# Nanobody design against an ankyrin repeat domain-containing protein

The target is an ankyrin repeat domain-containing protein from Alphaproteobacteria.

Target sequence: MPSEPIQPNERERQRLHAAFLEAVNIGDIAAVRQALGNGAIDINYAEPGTGLTALHIAAGRNAVAVLRLLIGTGSCDLRVKDAQGRTAAAIAVTVARNPVVGRYLADLQHGTGIAAAPQRRRPGEQTDLG

Starting nanobody, numbered sequentially along the chain: EVQLVESGGGVVQPGGSLRLSCVASRIDVSLSLMAWYRQTPGNQRDWLATIFNDGETLYADSVKGRFTVSRDNAKNTVYLQMNSLRPEDTALYYCRDGSRGYWGQGTLVTVSS

In silico complex, binder last:
């Protein structure tokens, strides 16, 4: 009696995301590149429970080479908050104690790079909160 | 918004070669991941090749050794050199930038005798 049918594509996708986050966690550039290159993973996948994405993990590990690779995809959502309400920029400052990386990530969130769409399309909105 | 314009498709005999181009605007191809996909009618787009912002490349097994992705930063253009073409390479070819949701219009490659 099979206990449950698990679709092969869903199981493979789950394995790909777990392997991707572990590669980021240990700083394995080749494995990270392999996972990103074929488009099969969601780069913004958040680990259940913690809410950590690859970008959060790389920021917390101060893994600058991995950060460059993730940012260089153009697909990271820098606005994602983990279960503690932290962006990757916040983690870079508070956990990794690297305010240079924190500023870099915050600048990308505000449209100075390729990771985020410019906000000038929204009529009447201003993001200057002081 | 990002615009990607593919060109270079056409009709070629088996064993032939083509070079596809993807001219980008409003994105710097040297600062993002750029990729090539292809699609046959009724199927999902298949990933073929990727060039990362640092110049490293990856290929799908089906095209490894036959296709080469490259870029020319001065022209803001990504290329796909396709050699040893086979009838199963017949498809609409797309480039994609690393930002979400941007695709070109595609260029048709037909490999037939």
């Amino acid at each position: 009696m099979p206990s449950e049918p698990i679709q092969p594509n869903e199981r493979e996708r789950q394995r790909l995301h777990a392997a991707f986050l572990e590669a980021v966690n240990i700083g394995d550039i080749a494995a990270v590149r392999q996972a990103l290159g074929n488009g099969a993973i969601d780069i913004n996948y958040a680990e259940p429970g913690t809410g950590l994405t690859a970008l959060h993990i790389a920021a917390g590990r101060n893994a600058v080479a991995v950060l460059r690779l993730l940012i260089g995809t153009g697909s990271c959502d820098l606005r994602v908050k983990d279960a503690q309400g932290r962006t990757a920029a916040a983690i870079a400052v508070t956990v990794a104690r690297n305010p240079v990386v924190g500023r870099y990530l915050a600048d990308l969130q505000h449209g100075t790079g390729i990771a985020a769409a410019p906000q000038r399309r929204r009529p009447g909105e201003q993001t200057d909160l002081g | 918004e990002v615009q990607l314009v593919e060109s270079g498709g056409g009709v070629v005999q088996p064993g032939g070669s083509l070079r596809l181009s993807c001219v980008a605007s409003r994105i710097d191809v040297s600062l993002s991941l750029m990729a090539w996909y292809r699609q046959t009618p009724g199927n999902q787009r298949d990933w073929l090749a990727t060039i990362f912002n640092d110049g490293e490349t990856l290929y799908a097994d089906s095209v490894k050794g036959r296709f080469t992705v490259s870029r020319d930063n001065a022209k803001n253009t990504v290329y796909l050199q396709m050699n040893s073409l086979r009838p199963e390479d017949t498809a609409l070819y797309y480039c994609r930038d690393g930002s979400r949701g941007y695709w070109g219009q595609g260029t048709l490659v037909t490999v037939s005798s």

Every structure and binding outcome described here is a computational prediction, not a measurement.

## Trial 1

Two swaps alter the binder's CDR2: threonine 50 to aspartate and phenylalanine 52 to leucine. Thr50 hydrogen-bonds to the backbone of target Gly37, and Phe52 lies against target Arg33, Leu36, Gly37 and Leu69.

The pair is predicted to destabilize the complex severely, so the starting design remains the incumbent, the best so far. No reliable pose emerges. A charge beside Gly37 or the missing ring could be responsible.

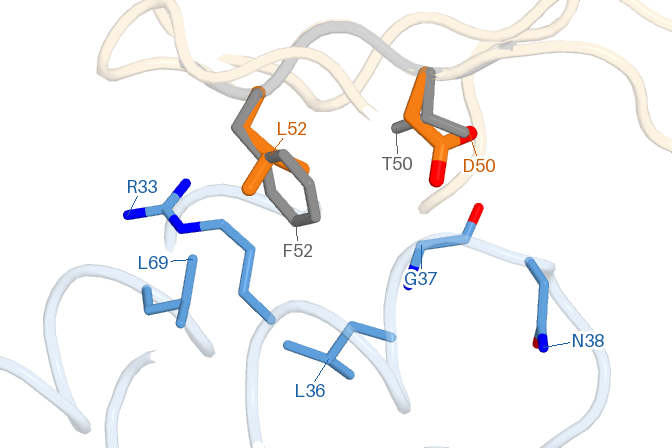
Threonine 50 to aspartate and phenylalanine 52 to leucine, overlaid on the earlier pose near Arg33, Gly37 and Leu69, with old side chains gray, new ones orange and target residues blue. Dashes in these pictures mark polar contacts in a single prediction; only those that persist from model to model count as bonds in the text.

## Trial 2

Serine 32 to valine in CDR1 accompanies aspartate 97 to glutamate in CDR3. Ser32 grazes target Gly72 and Thr73, while Asp97 has no consistent partner.

The predicted effect is positive, and this becomes the incumbent. Both new side chains touch the target lightly around Thr73 and Gly74. Binder Ser99 and Arg100 replace Gly98 in hydrogen-bonding to target Ser75, so a better-seated CDR3 may explain the gain.

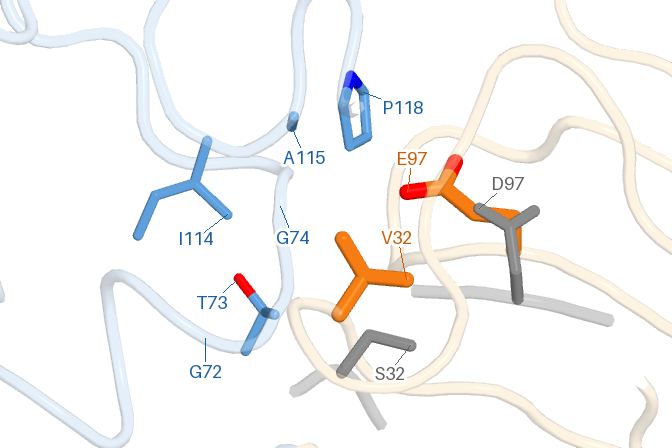
Serine 32 to valine and aspartate 97 to glutamate, with target Gly72, Thr73, Gly74 and Ile114.

## Trial 3

The swap is leucine 58 to asparagine in CDR2. Leu58 rests against Arg33 and Gln34 on a target helix.

Affinity is expected to fall sharply. Asn58 hydrogen-bonds to the backbone of Arg33, but this apparently cannot replace the nonpolar packing.

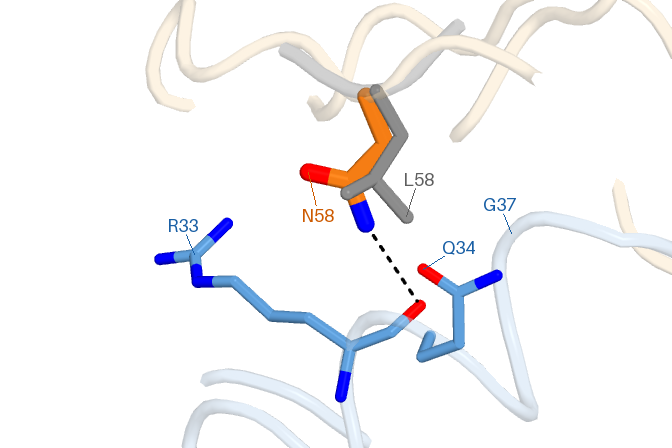
Leucine 58 to asparagine, with target Arg33, Gln34 and Gly37.

## Trial 4

Threonine 50 to leucine replaces the binder side chain that sits against target Gly37 and bonds to its backbone.

The predicted effect is strongly negative, and the binder finds no dependable pose. Leucine lacks the hydroxyl and is probably too bulky for so close an approach to the helix.

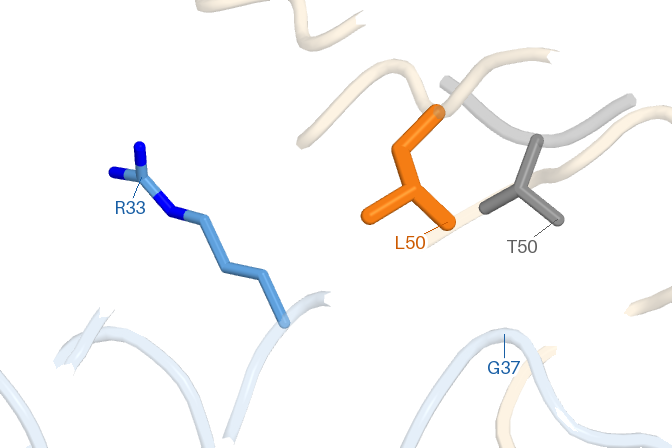
Threonine 50 to leucine, with target Arg33 and Gly37.

## Trial 5

Leucine 58 to valine shortens the binder side chain lying on target Arg33 and Gln34.

This swap is predicted to stabilize the complex and joins the incumbent. Val58 keeps both contacts as the pose shifts. Binder Gly98 bonds to target Ser75 in place of Ser99, and the backbone bond of binder Leu33 moves from target Gly72 to Thr73. A compact nonpolar group may let the binder settle more comfortably.

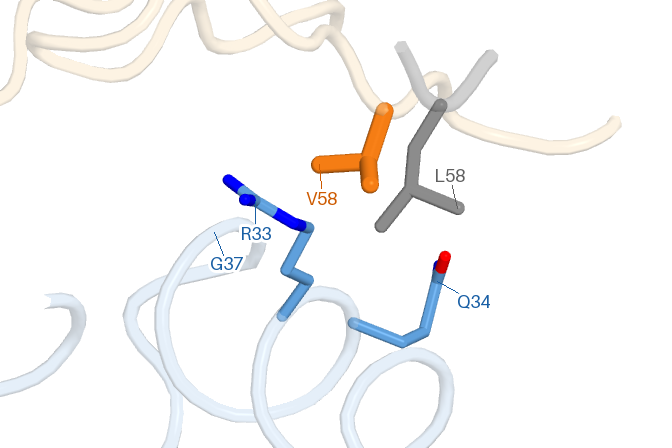
Leucine 58 to valine, with target Arg33, Gln34 and Gly37.

## Trial 6

Phenylalanine 52 to tyrosine adds a hydroxyl to the binder ring that spans two target helices, touching Arg33, Leu36, Gly37 and Leu69.

A large loss of affinity is expected. Tyr52 hydrogen-bonds to the backbone of Arg33 and Gly37, but the pose moves and packing against Leu36 and Gly37 disappears. The hydroxyl likely displaces the ring from its nonpolar seat.

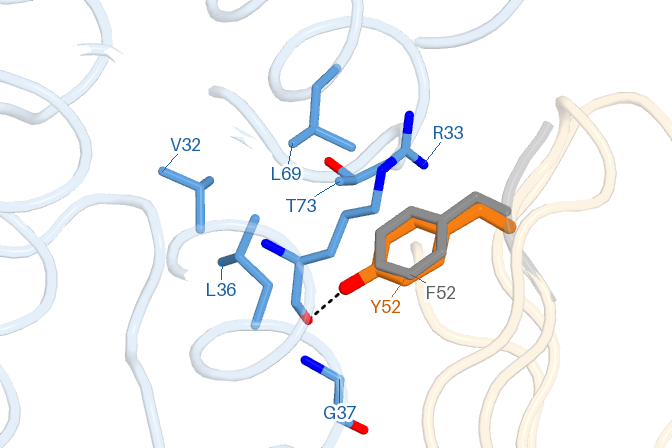
Phenylalanine 52 to tyrosine, with target Arg33, Leu36, Gly37 and Leu69.

## Trial 7

In CDR1, aspartate 28 to threonine changes a residue with no lasting target contact.

The predicted effect is neutral, and the incumbent stays. Although the pose shifts, Thr28 also finds no partner, suggesting that this position contributes little.

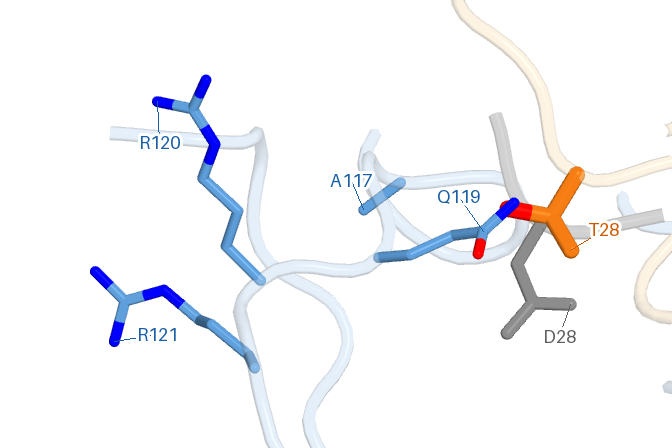
Aspartate 28 to threonine, with target Gln119, Arg120 and Arg121.

## Trial 8

Leucine 33 to aspartate in CDR1 is paired with asparagine 53 to lysine in CDR2. Binder Leu33 packs against target Thr73 and shares a backbone hydrogen bond with it, while Asn53 touches target Gly72.

Together they are predicted to destabilize the complex greatly. The binder docks differently, with Asp33 only brushing target Ile71, Gly72 and Tyr104, and Lys53 unengaged. Either new charge may be unwelcome at this helix end.

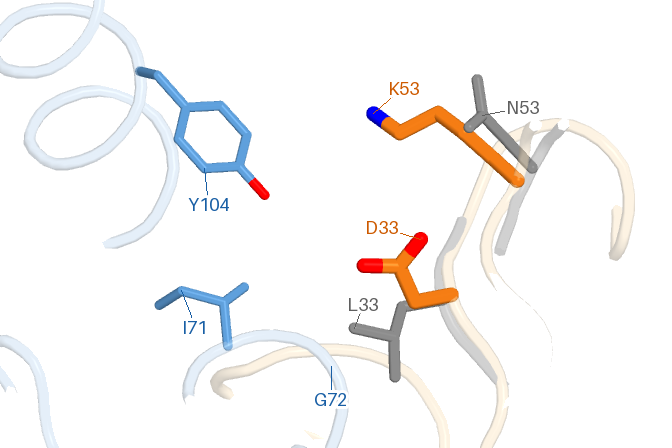
Leucine 33 to aspartate and asparagine 53 to lysine, with the old binder overlaid on the new pose near target Ile71, Gly72 and Tyr104.

## Trial 9

Phenylalanine 52 to serine removes the binder's ring from among target Arg33, Leu36, Gly37 and Leu69.

This is expected to reduce affinity drastically, and no convincing pose remains. A small polar side chain presumably leaves the nonpolar patch uncovered.

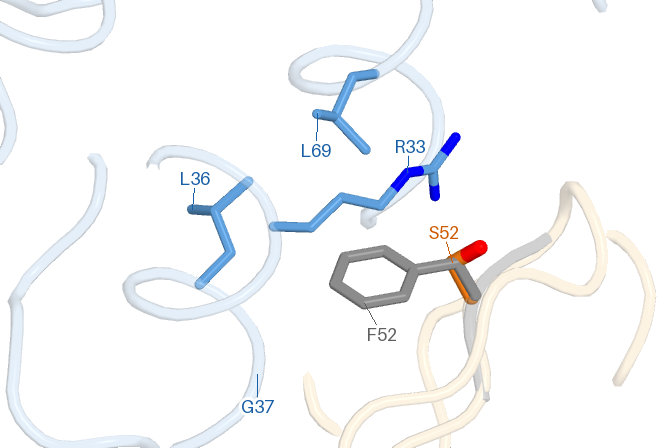
Phenylalanine 52 to serine, overlaid on the earlier pose with target Arg33, Leu36, Gly37 and Leu69.

## Trial 10

The swaps are leucine 31 to tyrosine in CDR1 and aspartate 54 to glutamate in CDR2. Leu31 contacts target Pro118, and Asp54 forms a salt bridge with target Arg33.

The predicted effect is heavily negative. Both interactions survive, though the pose shifts and binder Ser99 leaves target Gly74. These contacts do not explain so large a loss.

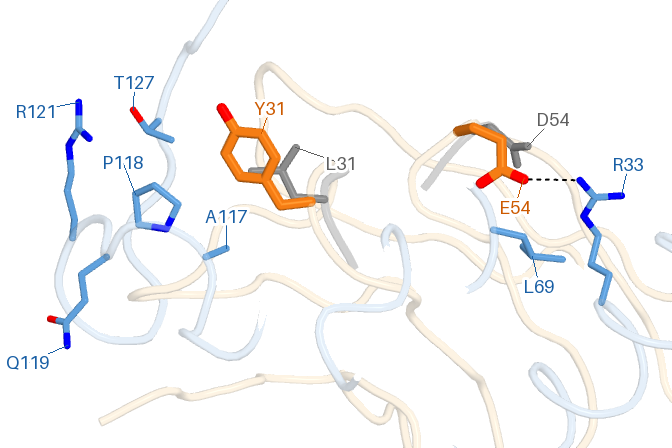
Leucine 31 to tyrosine and aspartate 54 to glutamate, with target Arg33 and Pro118.

## Trial 11

Leucine 33 to phenylalanine enlarges the binder residue that meets target Thr73 through packing and a backbone hydrogen bond.

The swap is predicted to destabilize the complex. Phe33 keeps the packing but loses the bond, and CDR3 loses contacts with target Gly74 and Ser75. The ring seems to push the binder out of position, despite a new bond from binder Tyr59 to target Gln34.

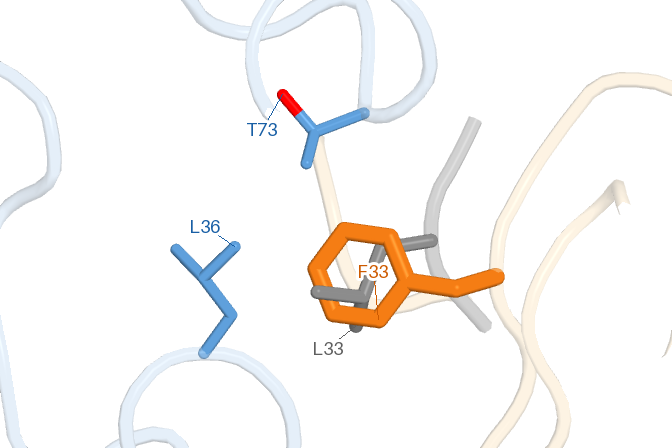
Leucine 33 to phenylalanine, with target Leu36 and Thr73.

## Trial 12

CDR2 receives asparagine 53 to methionine and valine 58 to threonine. Asn53 lies against target Gly72, and Val58 against target Arg33 and Gln34.

Expected affinity drops steeply, and the pose becomes uncertain. A penalty for polarity at 58 would agree with trial 3, but Met53 could equally be the cause.

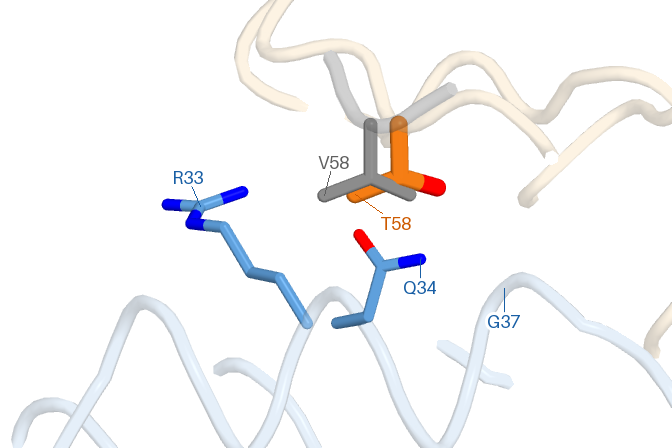
Valine 58 to threonine, with target Arg33, Gln34 and Gly37.

## Trial 13

Phenylalanine 52 to lysine comes with glycine 101 to leucine in CDR3. Phe52 covers the target patch around Leu36 and Leu69, whereas Gly101 makes no regular contact.

The predicted effect is very negative, with no trustworthy pose. Lysine would bring a positive charge beside target Arg33, a plausible cause, although Leu101 may contribute.

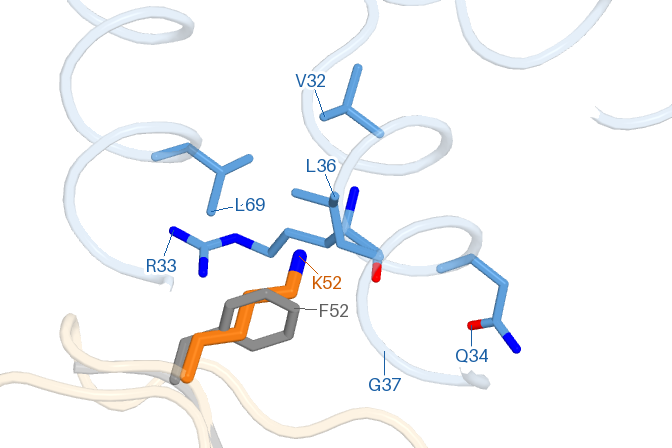
Phenylalanine 52 to lysine, overlaid on the earlier pose with target Arg33, Leu36 and Leu69.

## Trial 14

Glutamate 56 to glycine in CDR2 is combined with tyrosine 102 to serine in CDR3. Glu56 leans on target Arg33, and Tyr102 has no stable target contact.

The pair is expected to enhance affinity greatly and enters the incumbent. Gly56 only skims Arg33, and Ser102 stays clear. In the shifted pose, binder Leu33, Tyr37 and Asn53 gain hydrogen bonds to the backbone of target Gly72, Asn38 and Arg68, respectively, while CDR3 gives up contacts at Gly74 and Ser75. Trimming bulk may allow a better fit, but neither swap can be credited alone.

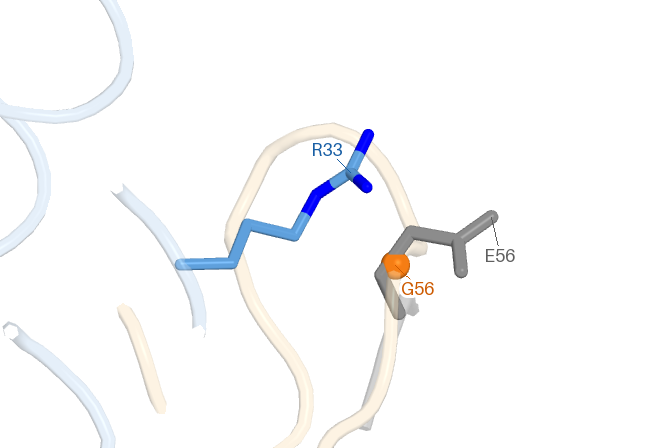
Glutamate 56 to glycine, with target Arg33.

## Trial 15

This trial joins leucine 33 to tryptophan with arginine 100 to methionine in CDR3. Binder Leu33 bonds to target Gly72 and packs against Thr73, while Arg100 hydrogen-bonds to the backbone of target Gly39 and Ile41.

The complex is predicted to be strongly destabilized. Trp33 reaches target Leu36 and Leu69 but loses the Gly72 bond, and Met100 is unengaged. Binder Tyr37 and Ser99 also lose hydrogen bonds. Bulk at 33 may be disruptive, as in trial 11.

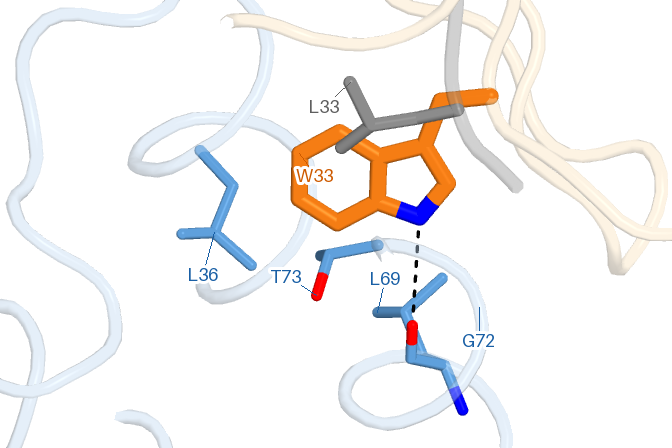
Leucine 33 to tryptophan, with target Leu36, Leu69, Gly72 and Thr73.

## Trial 16

Asparagine 53 to valine accompanies arginine 100 to threonine. Both original binder residues hydrogen-bond to target backbone, Asn53 at Arg68 and Arg100 at Gly39 and Ile41.

The predicted effect is negative. Val53 packs against target Leu69 and Gly72, Thr100 has no steady partner, and binder Tyr37 loses its bond to target Asn38. The added packing probably cannot offset the missing hydrogen bonds.

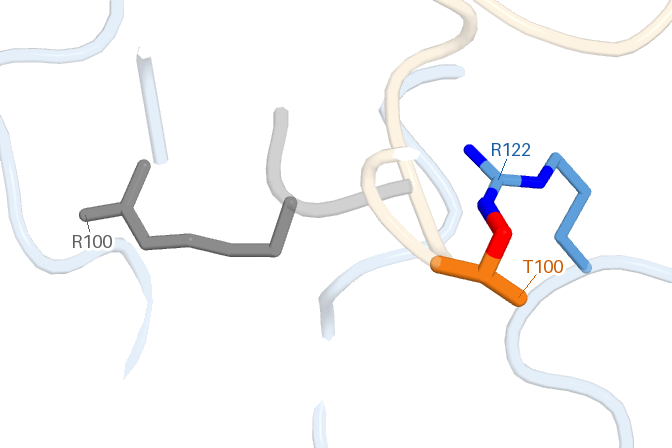
Arginine 100 to threonine, with the old binder overlaid on the new pose and target Arg122 drawn.

## Trial 17

Arginine 100 to histidine changes the binder side chain that bonds to the target loop at Gly39 and Ile41.

Affinity is expected to stay about level, and the incumbent is kept. The pose shifts and His100 hydrogen-bonds to target Ser75, which may compensate for the lost bonds.

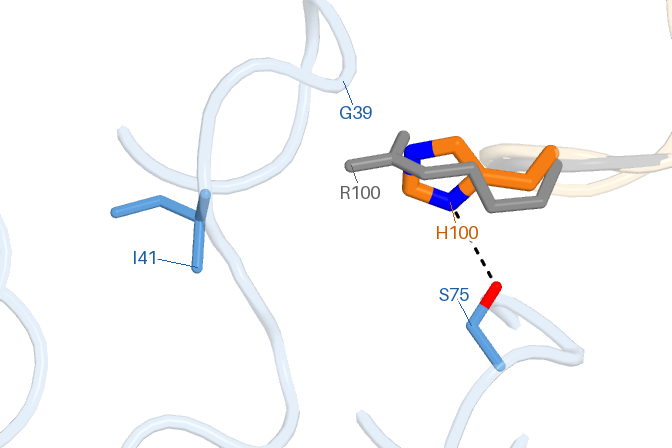
Arginine 100 to histidine, with the old binder overlaid on the new pose near target Gly39, Ile41 and Ser75.

## Final design and what the target favors

The best design comes from trial 14. It carries Val32, Gly56, Val58, Glu97 and Ser102, has a confidently modelled interface, and is predicted to bind far better than the start.

Final sequence: EVQLVESGGGVVQPGGSLRLSCVASRIDVSLVLMAWYRQTPGNQRDWLATIFNDGGTVYADSVKGRFTVSRDNAKNTVYLQMNSLRPEDTALYYCREGSRGSWGQGTLVTVSS

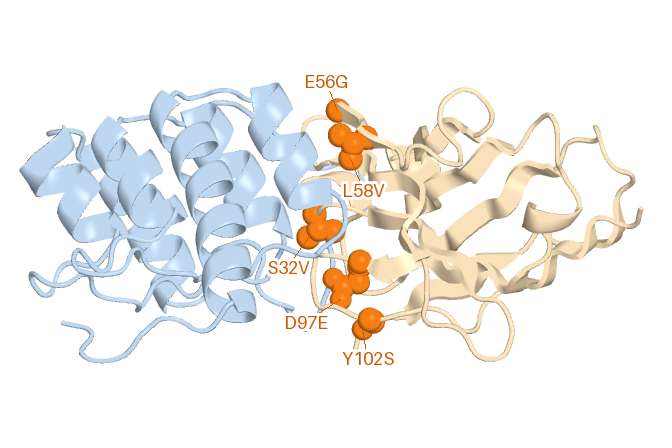
The final complex, with the target pale blue, the binder pale orange and side chains that differ from the start as orange spheres.

The predictions favor a binder that fits closely against the target's helix ends and hydrogen-bonds to their exposed backbone. Binder position 52 prefers phenylalanine over target Arg33, Leu36 and Leu69. Position 50 suits a small hydrogen-bonding threonine at target Gly37, beside framework Trp47. Position 58 favors compact, nonpolar valine, and position 33 does best with leucine against target Thr73.

Around this core, binder Asp54 pairs with target Arg33, while Tyr37, Asn53 and Ser99 bond to target backbone. Position 100 accepts arginine or histidine, both able to hydrogen-bond to a target loop. Small residues at 56 and 102 are favored as a pair.

The predictions argue against bulk at binder positions 33 and 50 and against polar side chains at 52 and 58, even when they add a hydrogen bond.